Shaping a minibinder against a fungal cyanovirin-N domain protein

The surface this binder covers is a patch of beta sheet with exposed nonpolar side chains, flanked by a highly charged loop and by the end of the chain, which finishes in a phenylalanine. It belongs to a cyanovirin-N domain-containing protein from the Colletotrichum orchidearum species complex. Every structure and binding effect described here is a computer prediction, not a measurement.

The target sequence: MKAINALVLPALLANGALAGFSGFMGNCKFMAFSRGKDEKNPAIIYECPLKDGAEWPHISCSMVQLNDCFANRGGKLVISERGNFGHSCENCRYDPDNGVLDCQCGDGAGGKKDTYIWIGESVRTAAYGKVHCYGIIPGANCNF

The starting binder, 63 residues long: MKYEFEINFRDKEQKRYIAVVRDEDGDEDIVLVLVKDGKIVKALNADDEELLDQLLDKIKEIE

Structure prediction before any mutation:
């Protein structure tokens, strides 16, 4: 019984997790998306306040390597720790207004399928304005 | 090599920038820099002098 309607209410992660899971896009600023070398290493950068209600310049940023957060399973993006989807997908795009990553991904049979996922299914906030998936340390520290 | 940049301010007063950098082969990466006294004094994800010199020139164009 861990079903939580996300912004709908309870409680999987004792309230704080609701803010962390869905809140990074409401509380954090999108800074960049890059498809990386050969389109194989998609990454995003977000900047978040160091704590709820903190103002500029008390912010932190995180570079999240999306290969750490998602996999390609038969031409469909799914959440997976270190799933490395970028190695079998191409033409990835990210829409920061709705948090959707979409790509063309190999289906295992020589074809490719259009697929998408809401990154908030895996990517979330943590303490000190960090954004991550699966607790994997983000690559960038923006305190400089 | 000649780079193309899409530059964003992280903090206007502190001269902190994020750039998506594209090279001539079409590869992209993300670089973060701090500028002081007209120089890049700190950079993340880049240590290529040619890239950083070009980025600094572009930053000066938009100031």
């Amino acid at each position: 019984m861990k079903a939580i309607n996300a912004l709908v209410l309870p409680a999987l992660l004792a309230n704080g997790a609701l803010a962390g899971f869905s809140g990074f896009m409401g509380n954090c600023k999108f800074m960049a998306f890059s498809r990386g070398k050969d389109e194989k290493n998609p990454a995003i950068i977000y900047e978040c306040p160091l704590k709820d209600g903190a103002e500029w310049p008390h912010i932190s940023c995180s570079m999240v390597q999306l290969n750490d957060c998602f996999a390609n399973r038969g031409g469909k993006l799914v959440i997976s720790e270190r799933g490395n989807f970028g190695h079998s997908c191409e033409n990835c795009r990210y829409d920061p207004d709705n948090g959707v990553l979409d790509c063309q991904c190999g289906d295992g049979a020589g074809g490719k399928k259009d697929t998408y996922i809401w990154i908030g299914e895996s990517v979330r906030t943590a303490a000190y304005g960090k954004v991550h998936c699966y607790g994997i340390i983000p690559g960038a520290n923006c305190n400089f | 090599m000649k780079y193309e940049f899409e530059i964003n301010f992280r903090d206007k007063e502190q001269k902190r920038y994020i750039a998506v950098v594209r090279d001539e082969d079409g590869d992209e990466d993300i670089v973060l820099v701090l500028v002081k006294d007209g120089k890049i004094v700190k950079a993340l994800n880049a240590d290529d002098e040619e890239l950083l010199d070009q980025l600094l020139d572009k930053i000066k164009e938009i100031e």

At the start, the binder's Ile18 and Ile30 rest on the sheet, its Asp27 and Glu28 meet the charged loop, and several leucines gather around the target's Phe144. Each variant carries substitutions in the template, meaning the best binder so far, and replaces it only by scoring above it.

What comes of changing asparagine 8 to leucine in the first strand? The variant scores below the template. Asn8 only grazes the target's Met31, yet with leucine the binder cannot be placed reliably, so the contacts offer no explanation.

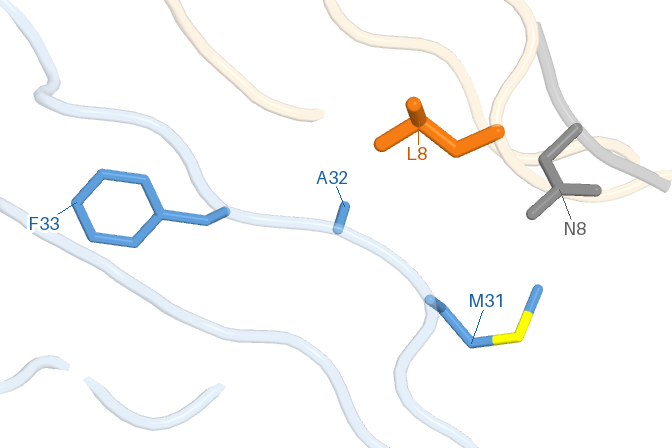
Asparagine 8 to leucine, with the old side chain gray, the new one orange and the target's Met31, Ala32 and Phe33 blue. These views use one predicted model apiece and draw its polar contacts as dashes; a bond that most other predictions lack is treated as absent in the text.

How about arginine 10 to tyrosine with lysine 42 to glycine? This pair scores below the template, and its placement is uncertain. Arg10, in the first strand, forms a salt bridge with the target's Glu47, while Lys42, in the fourth, leans on its Phe144. Losing either could be responsible.

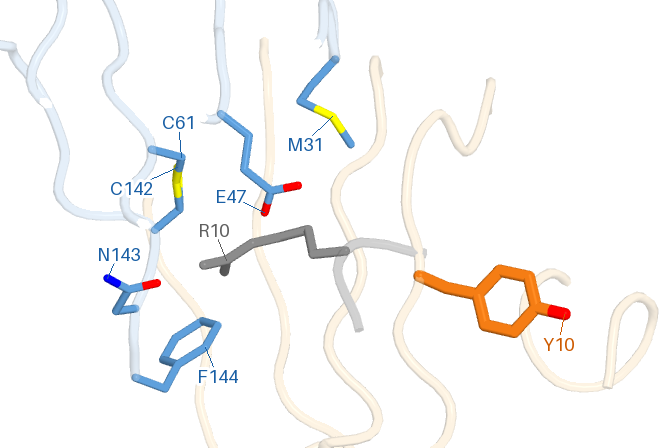
Arginine 10 to tyrosine, near the target's Met31, Glu47 and Cys142.

What does asparagine 8 to glycine do? It scores level with the template. The faint touch on the target's Met31 disappears, which suggests it contributes little.

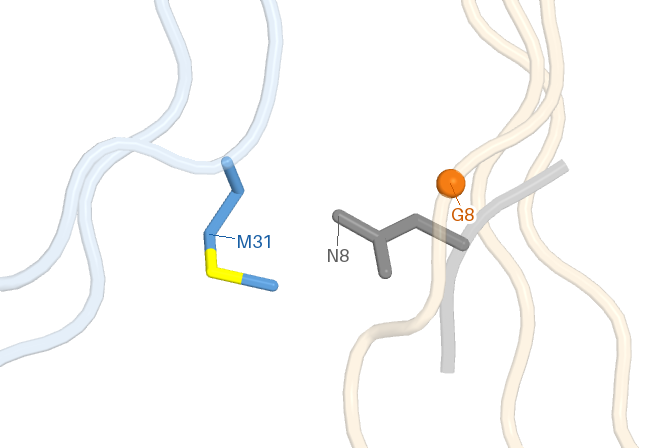
Asparagine 8 to glycine, beside the target's Met31.

And aspartate 29 to threonine, in the third strand? The variant scores above the template and replaces it. Both residues merely brush the target's Ser34, but the binder's Val20 now settles against that serine and its Glu28 against the target's Arg35. Threonine favors beta strands, so it may help by steadying its neighbors.

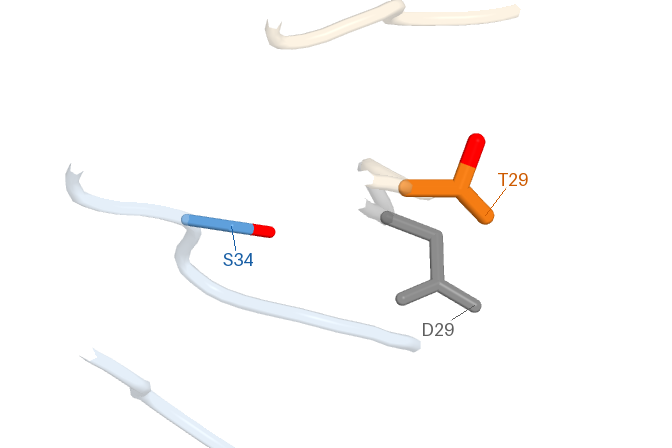
Aspartate 29 to threonine, beside the target's Ser34.

What follows from isoleucine 30 to leucine with leucine 44 to tryptophan? The result scores far below the template, with no dependable binding arrangement. Ile30 sits against the target's Ser34, Ile45 and Met63, and Leu44 against its Asn141 and Phe144. Altered branching or the bulky ring may spoil the fit.

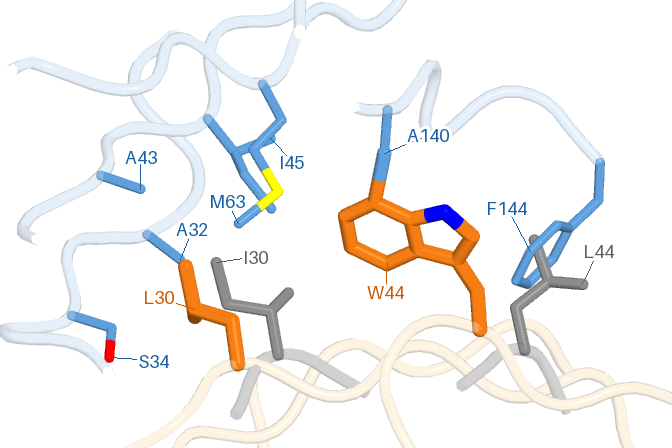
Isoleucine 30 to leucine and leucine 44 to tryptophan, with the target's Ser34, Ile45, Met63 and Phe144.

How do isoleucine 18 to valine and leucine 44 to lysine fare? They score above the template, and both are kept. In the second strand, Val18 holds the target's Met31 but releases its Ile45. In the fourth, Lys44 hydrogen bonds to the backbone of the target's Asn143, which a leucine side chain cannot do. The binder's Arg16 also takes over from Arg10 in pairing with the target's Glu47. Neither substitution can claim the gain alone.

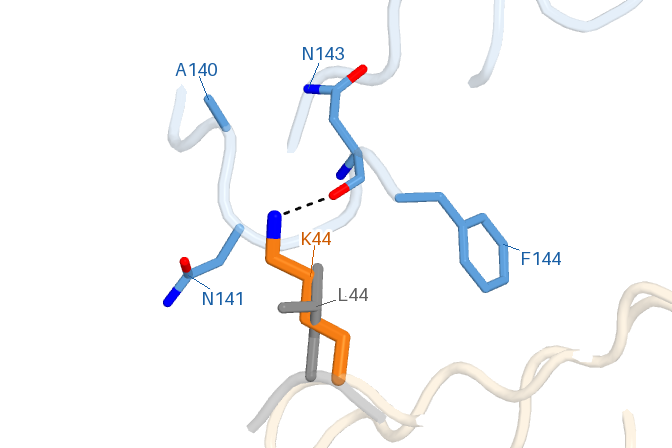
Leucine 44 to lysine, near the target's Asn141, Asn143 and Phe144.

What about arginine 16 to methionine with leucine 32 to phenylalanine, in the second and third strands? This variant scores far below the template. Phe32 reaches more of the target, but neutral Met16 cannot form the salt bridge to the target's Glu47. The binder's Arg10 resumes that pairing without rescuing the design, so the bridge's position or the ring's bulk may matter.

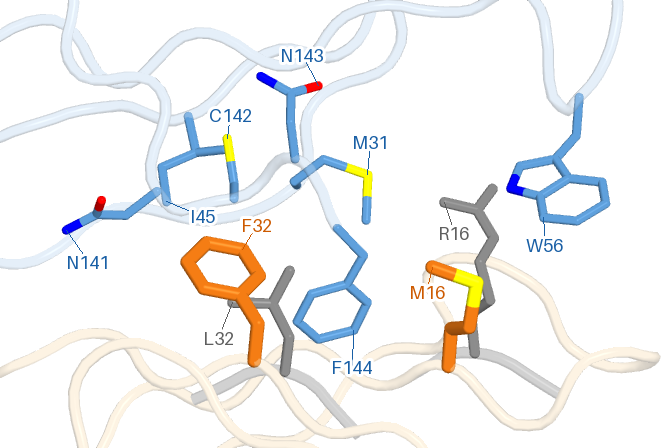
Arginine 16 to methionine and leucine 32 to phenylalanine, with the target's Ile45, Trp56, Cys142 and Phe144.

What is the effect of asparagine 8 to glutamine with leucine 34 to lysine? The pair scores above the template and is carried forward. The longer amide of Gln8 hydrogen bonds to the backbone of the target's Phe33, while Lys34, in the third strand, nearly lets go of its Phe144. The new bond is a plausible cause, though it is not isolated here.

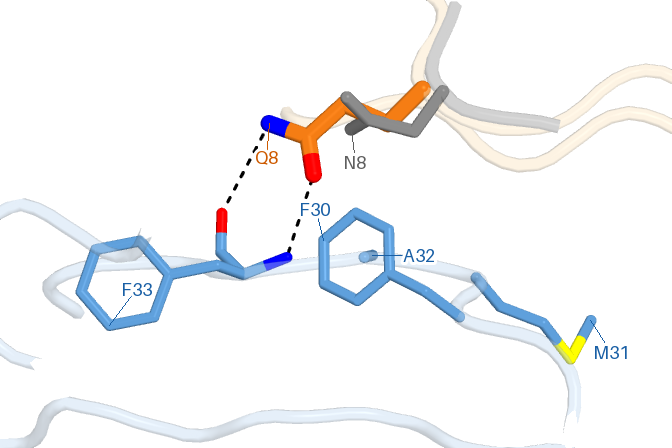
Asparagine 8 to glutamine, along the target's Phe30 to Phe33.

What if the next change is glutamine 8 to valine? The variant scores far below the template and has no trustworthy placement. Valine's side chain cannot bond to the backbone of the target's Phe33. Since leucine also does poorly here and glycine is tolerated, a nonpolar group may be covering polar backbone without satisfying it.

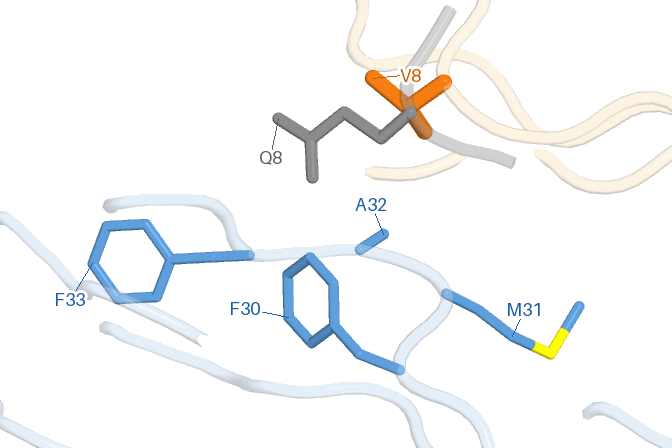
Glutamine 8 to valine, along the target's Phe30 to Phe33.

How does asparagine 45 to isoleucine, in a loop, compare? It scores about even with the template. A hydrogen bond to the target's Asn141 gives way to nonpolar contact with its Ala140, apparently a fair exchange.

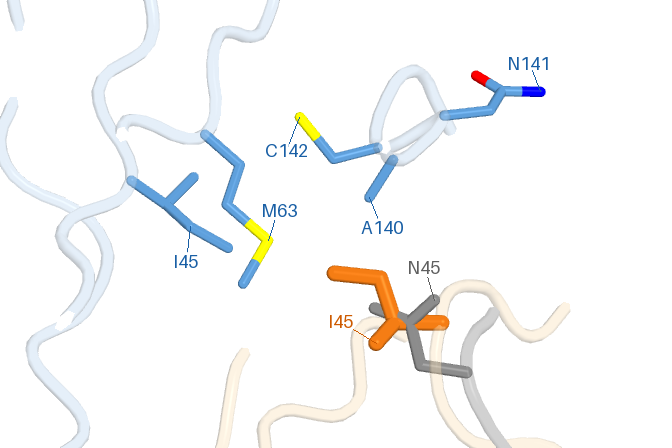
Asparagine 45 to isoleucine, near the target's Ala140 and Asn141.

And leucine 32 to methionine? This scores on a par with the template. Both side chains lie against the target's Cys142 and Phe144, so flexible methionine seems to fill the same space.

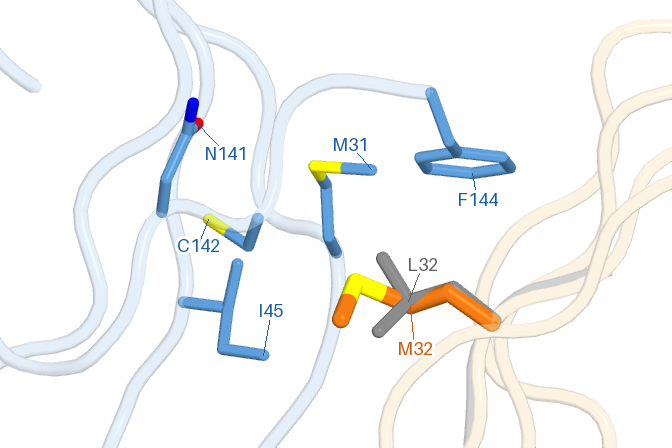
Leucine 32 to methionine, near the target's Cys142 and Phe144.

What happens with phenylalanine 9 to tyrosine and glutamate 28 to tyrosine? Together they score far below the template. Tyr9, in the first strand, adds a hydrogen bond to the target's Glu47. Tyr28, in the third, loses the salt bridge to the target's Arg35 and hydrogen bonds along its Ser34 to Gly36, which looks the likelier cause.

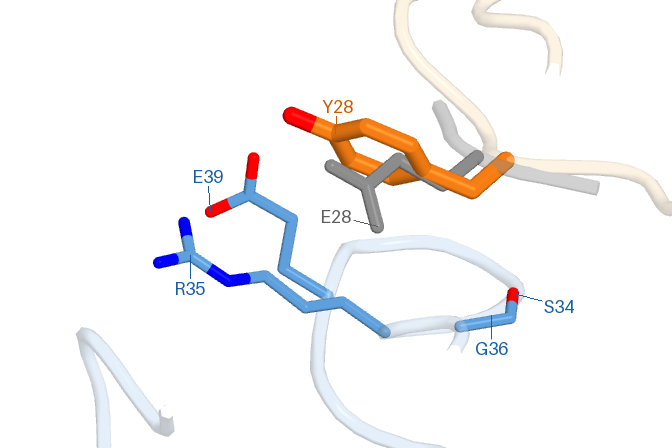
Glutamate 28 to tyrosine, with the target's Ser34, Arg35, Gly36 and Glu39.

What of valine 18 to phenylalanine with glutamate 28 to aspartate? The variant scores far below the template. Asp28 keeps the salt bridge to the target's Arg35 but loses the bond to its Ser34, and Phe18 stays on the target's Met31 but leaves its Phe144. The acid may be too short, the ring too large, or both.

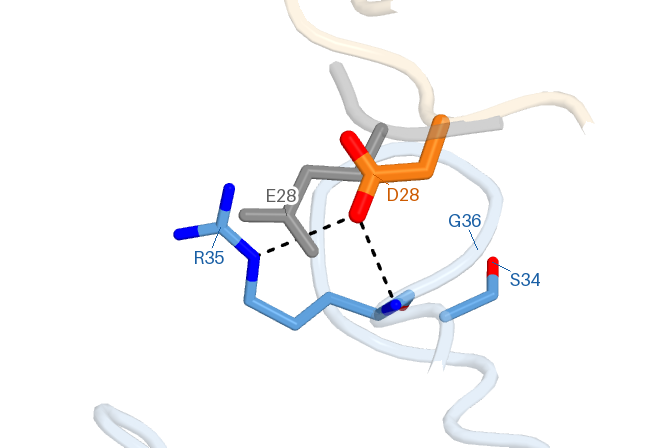
Glutamate 28 to aspartate, with the target's Ser34, Arg35 and Gly36.

Where do valine 20 to leucine and aspartate 27 to asparagine lead? The design scores far below the template. Leu20, in the second strand, still meets the target's Ser34. Neutral Asn27 gives up the salt bridge to the target's Lys37 and the bond to its Asp38 backbone, and the binder's Glu28 loses its own salt bridge. The hold on the charged loop appears to loosen as a unit.

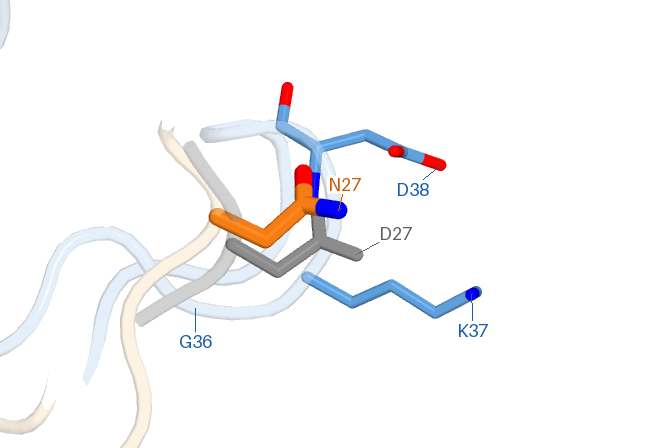
Aspartate 27 to asparagine, with the target's Gly36, Lys37 and Asp38.

How about isoleucine 30 to alanine with lysine 34 to leucine? This variant scores above the template and takes its place. Ala30 only skims the target's Ala32, Ser34 and Ile45, while the restored Leu34 again rests on its Phe144. Covering that ring may outweigh the lost sheet contact, though the two effects are not separated.

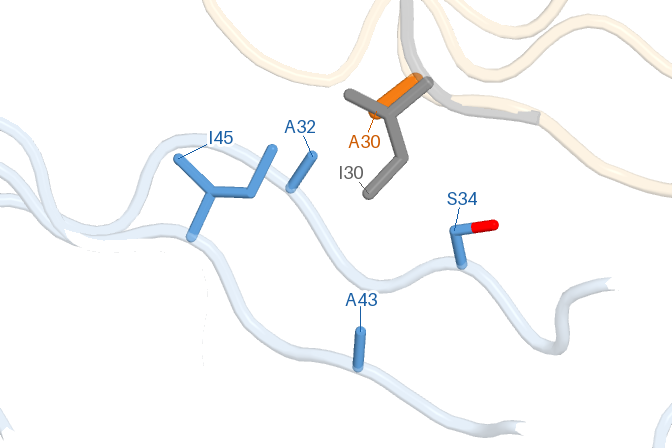
Isoleucine 30 to alanine, with the target's Ala32, Ser34 and Ile45.

What does arginine 16 to tyrosine bring? It scores far below the template. Tyr16 touches the target's Met31 and Phe144 and avoids repulsion from its Lys29, but forfeits the salt bridge to its Glu47 and the contact with its Trp56. As with methionine earlier, nonpolar contact seems a poor substitute for the charge.

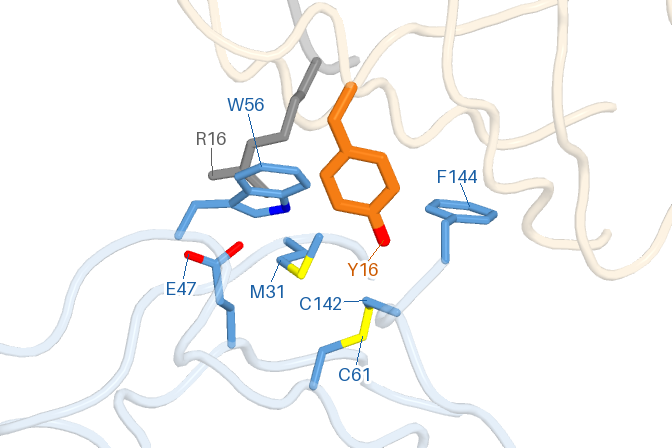
Arginine 16 to tyrosine, with the target's Met31, Glu47, Trp56 and Phe144.

And glutamate 6 to aspartate with leucine 32 to methionine? The pair scores level with the template. Neither acid at position 6, in the first strand, makes lasting contact, and Met32 preserves the packing against the target's Cys142 and Phe144.

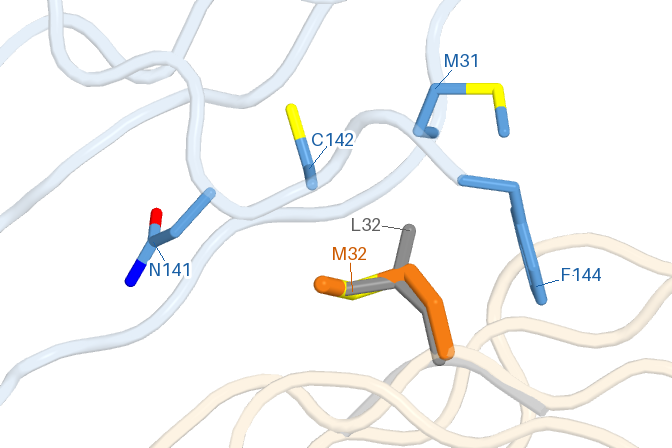
Leucine 32 to methionine, with the target's Met31, Cys142 and Phe144.

What comes of alanine 30 to isoleucine with asparagine 45 to isoleucine? It scores much the same as the template. Ile30 regains the target's Ala32, Ser34 and Ile45, and the new loop isoleucine meets its Ala140 and Cys142. Hydrogen bonds to the target's Asn141 and Ser34 are lost, perhaps cancelling the added packing.

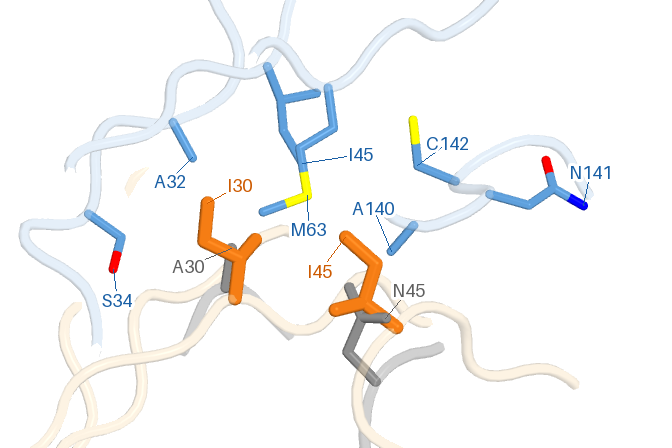
Alanine 30 to isoleucine and asparagine 45 to isoleucine, with the target's Ala32, Ser34, Ala140 and Cys142.

How does alanine 30 to isoleucine fare with leucine 32 to methionine? The variant scores below the template. Ile30 lies on the target's sheet and Met32 on its Cys142 and Phe144, so the contacts show no cause. Each is tolerated in other variants, and these strand neighbors may crowd one another.

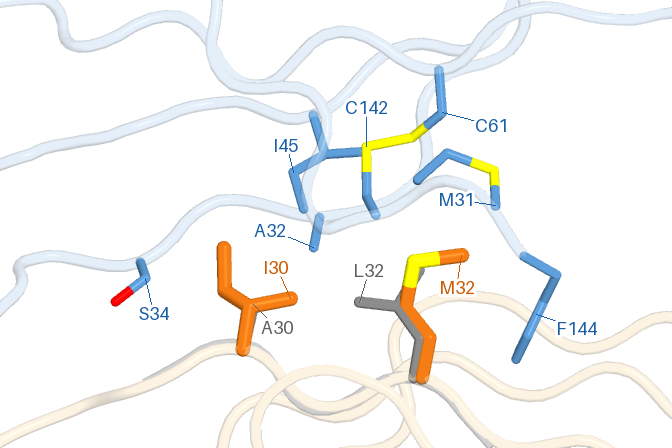
Alanine 30 to isoleucine and leucine 32 to methionine, with the target's Ser34, Ile45, Cys142 and Phe144.

The best design overall carries asparagine 8 to glutamine, isoleucine 18 to valine, aspartate 29 to threonine, isoleucine 30 to alanine and leucine 44 to lysine. It scores far above the start, and its interface is predicted with confidence.

Its sequence: MKYEFEIQFRDKEQKRYVAVVRDEDGDETAVLVLVKDGKIVKAKNADDEELLDQLLDKIKEIE

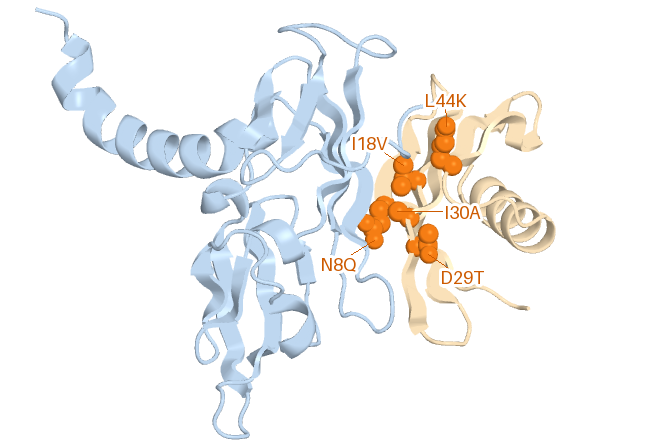
The final complex, with the target pale blue, the binder pale orange and side chains that differ from the start as orange spheres.

Against this target, the predictions favor well-placed polar anchors. The binder's Asp27 and Glu28 pair with the target's Lys37 and Arg35, and the binder's Arg16 with the target's Glu47. Long polar side chains, Gln8 and Lys44, reach the target's backbone at Phe33 and Asn143. Modest nonpolar residues complete the interface: Leu32 (or methionine) and Leu34 around the target's Phe144, and Val18 on its Met31. Threonine is preferred to aspartate at binder position 29, and alanine suffices at 30.

The predictions disfavor branched nonpolar residues at binder position 8 and losing the arginine at 16. Paired substitutions argue, less firmly, against altering the acids at 27 and 28, putting aromatic rings at 18, 32 or 44, and combining isoleucine at 30 with methionine at 32.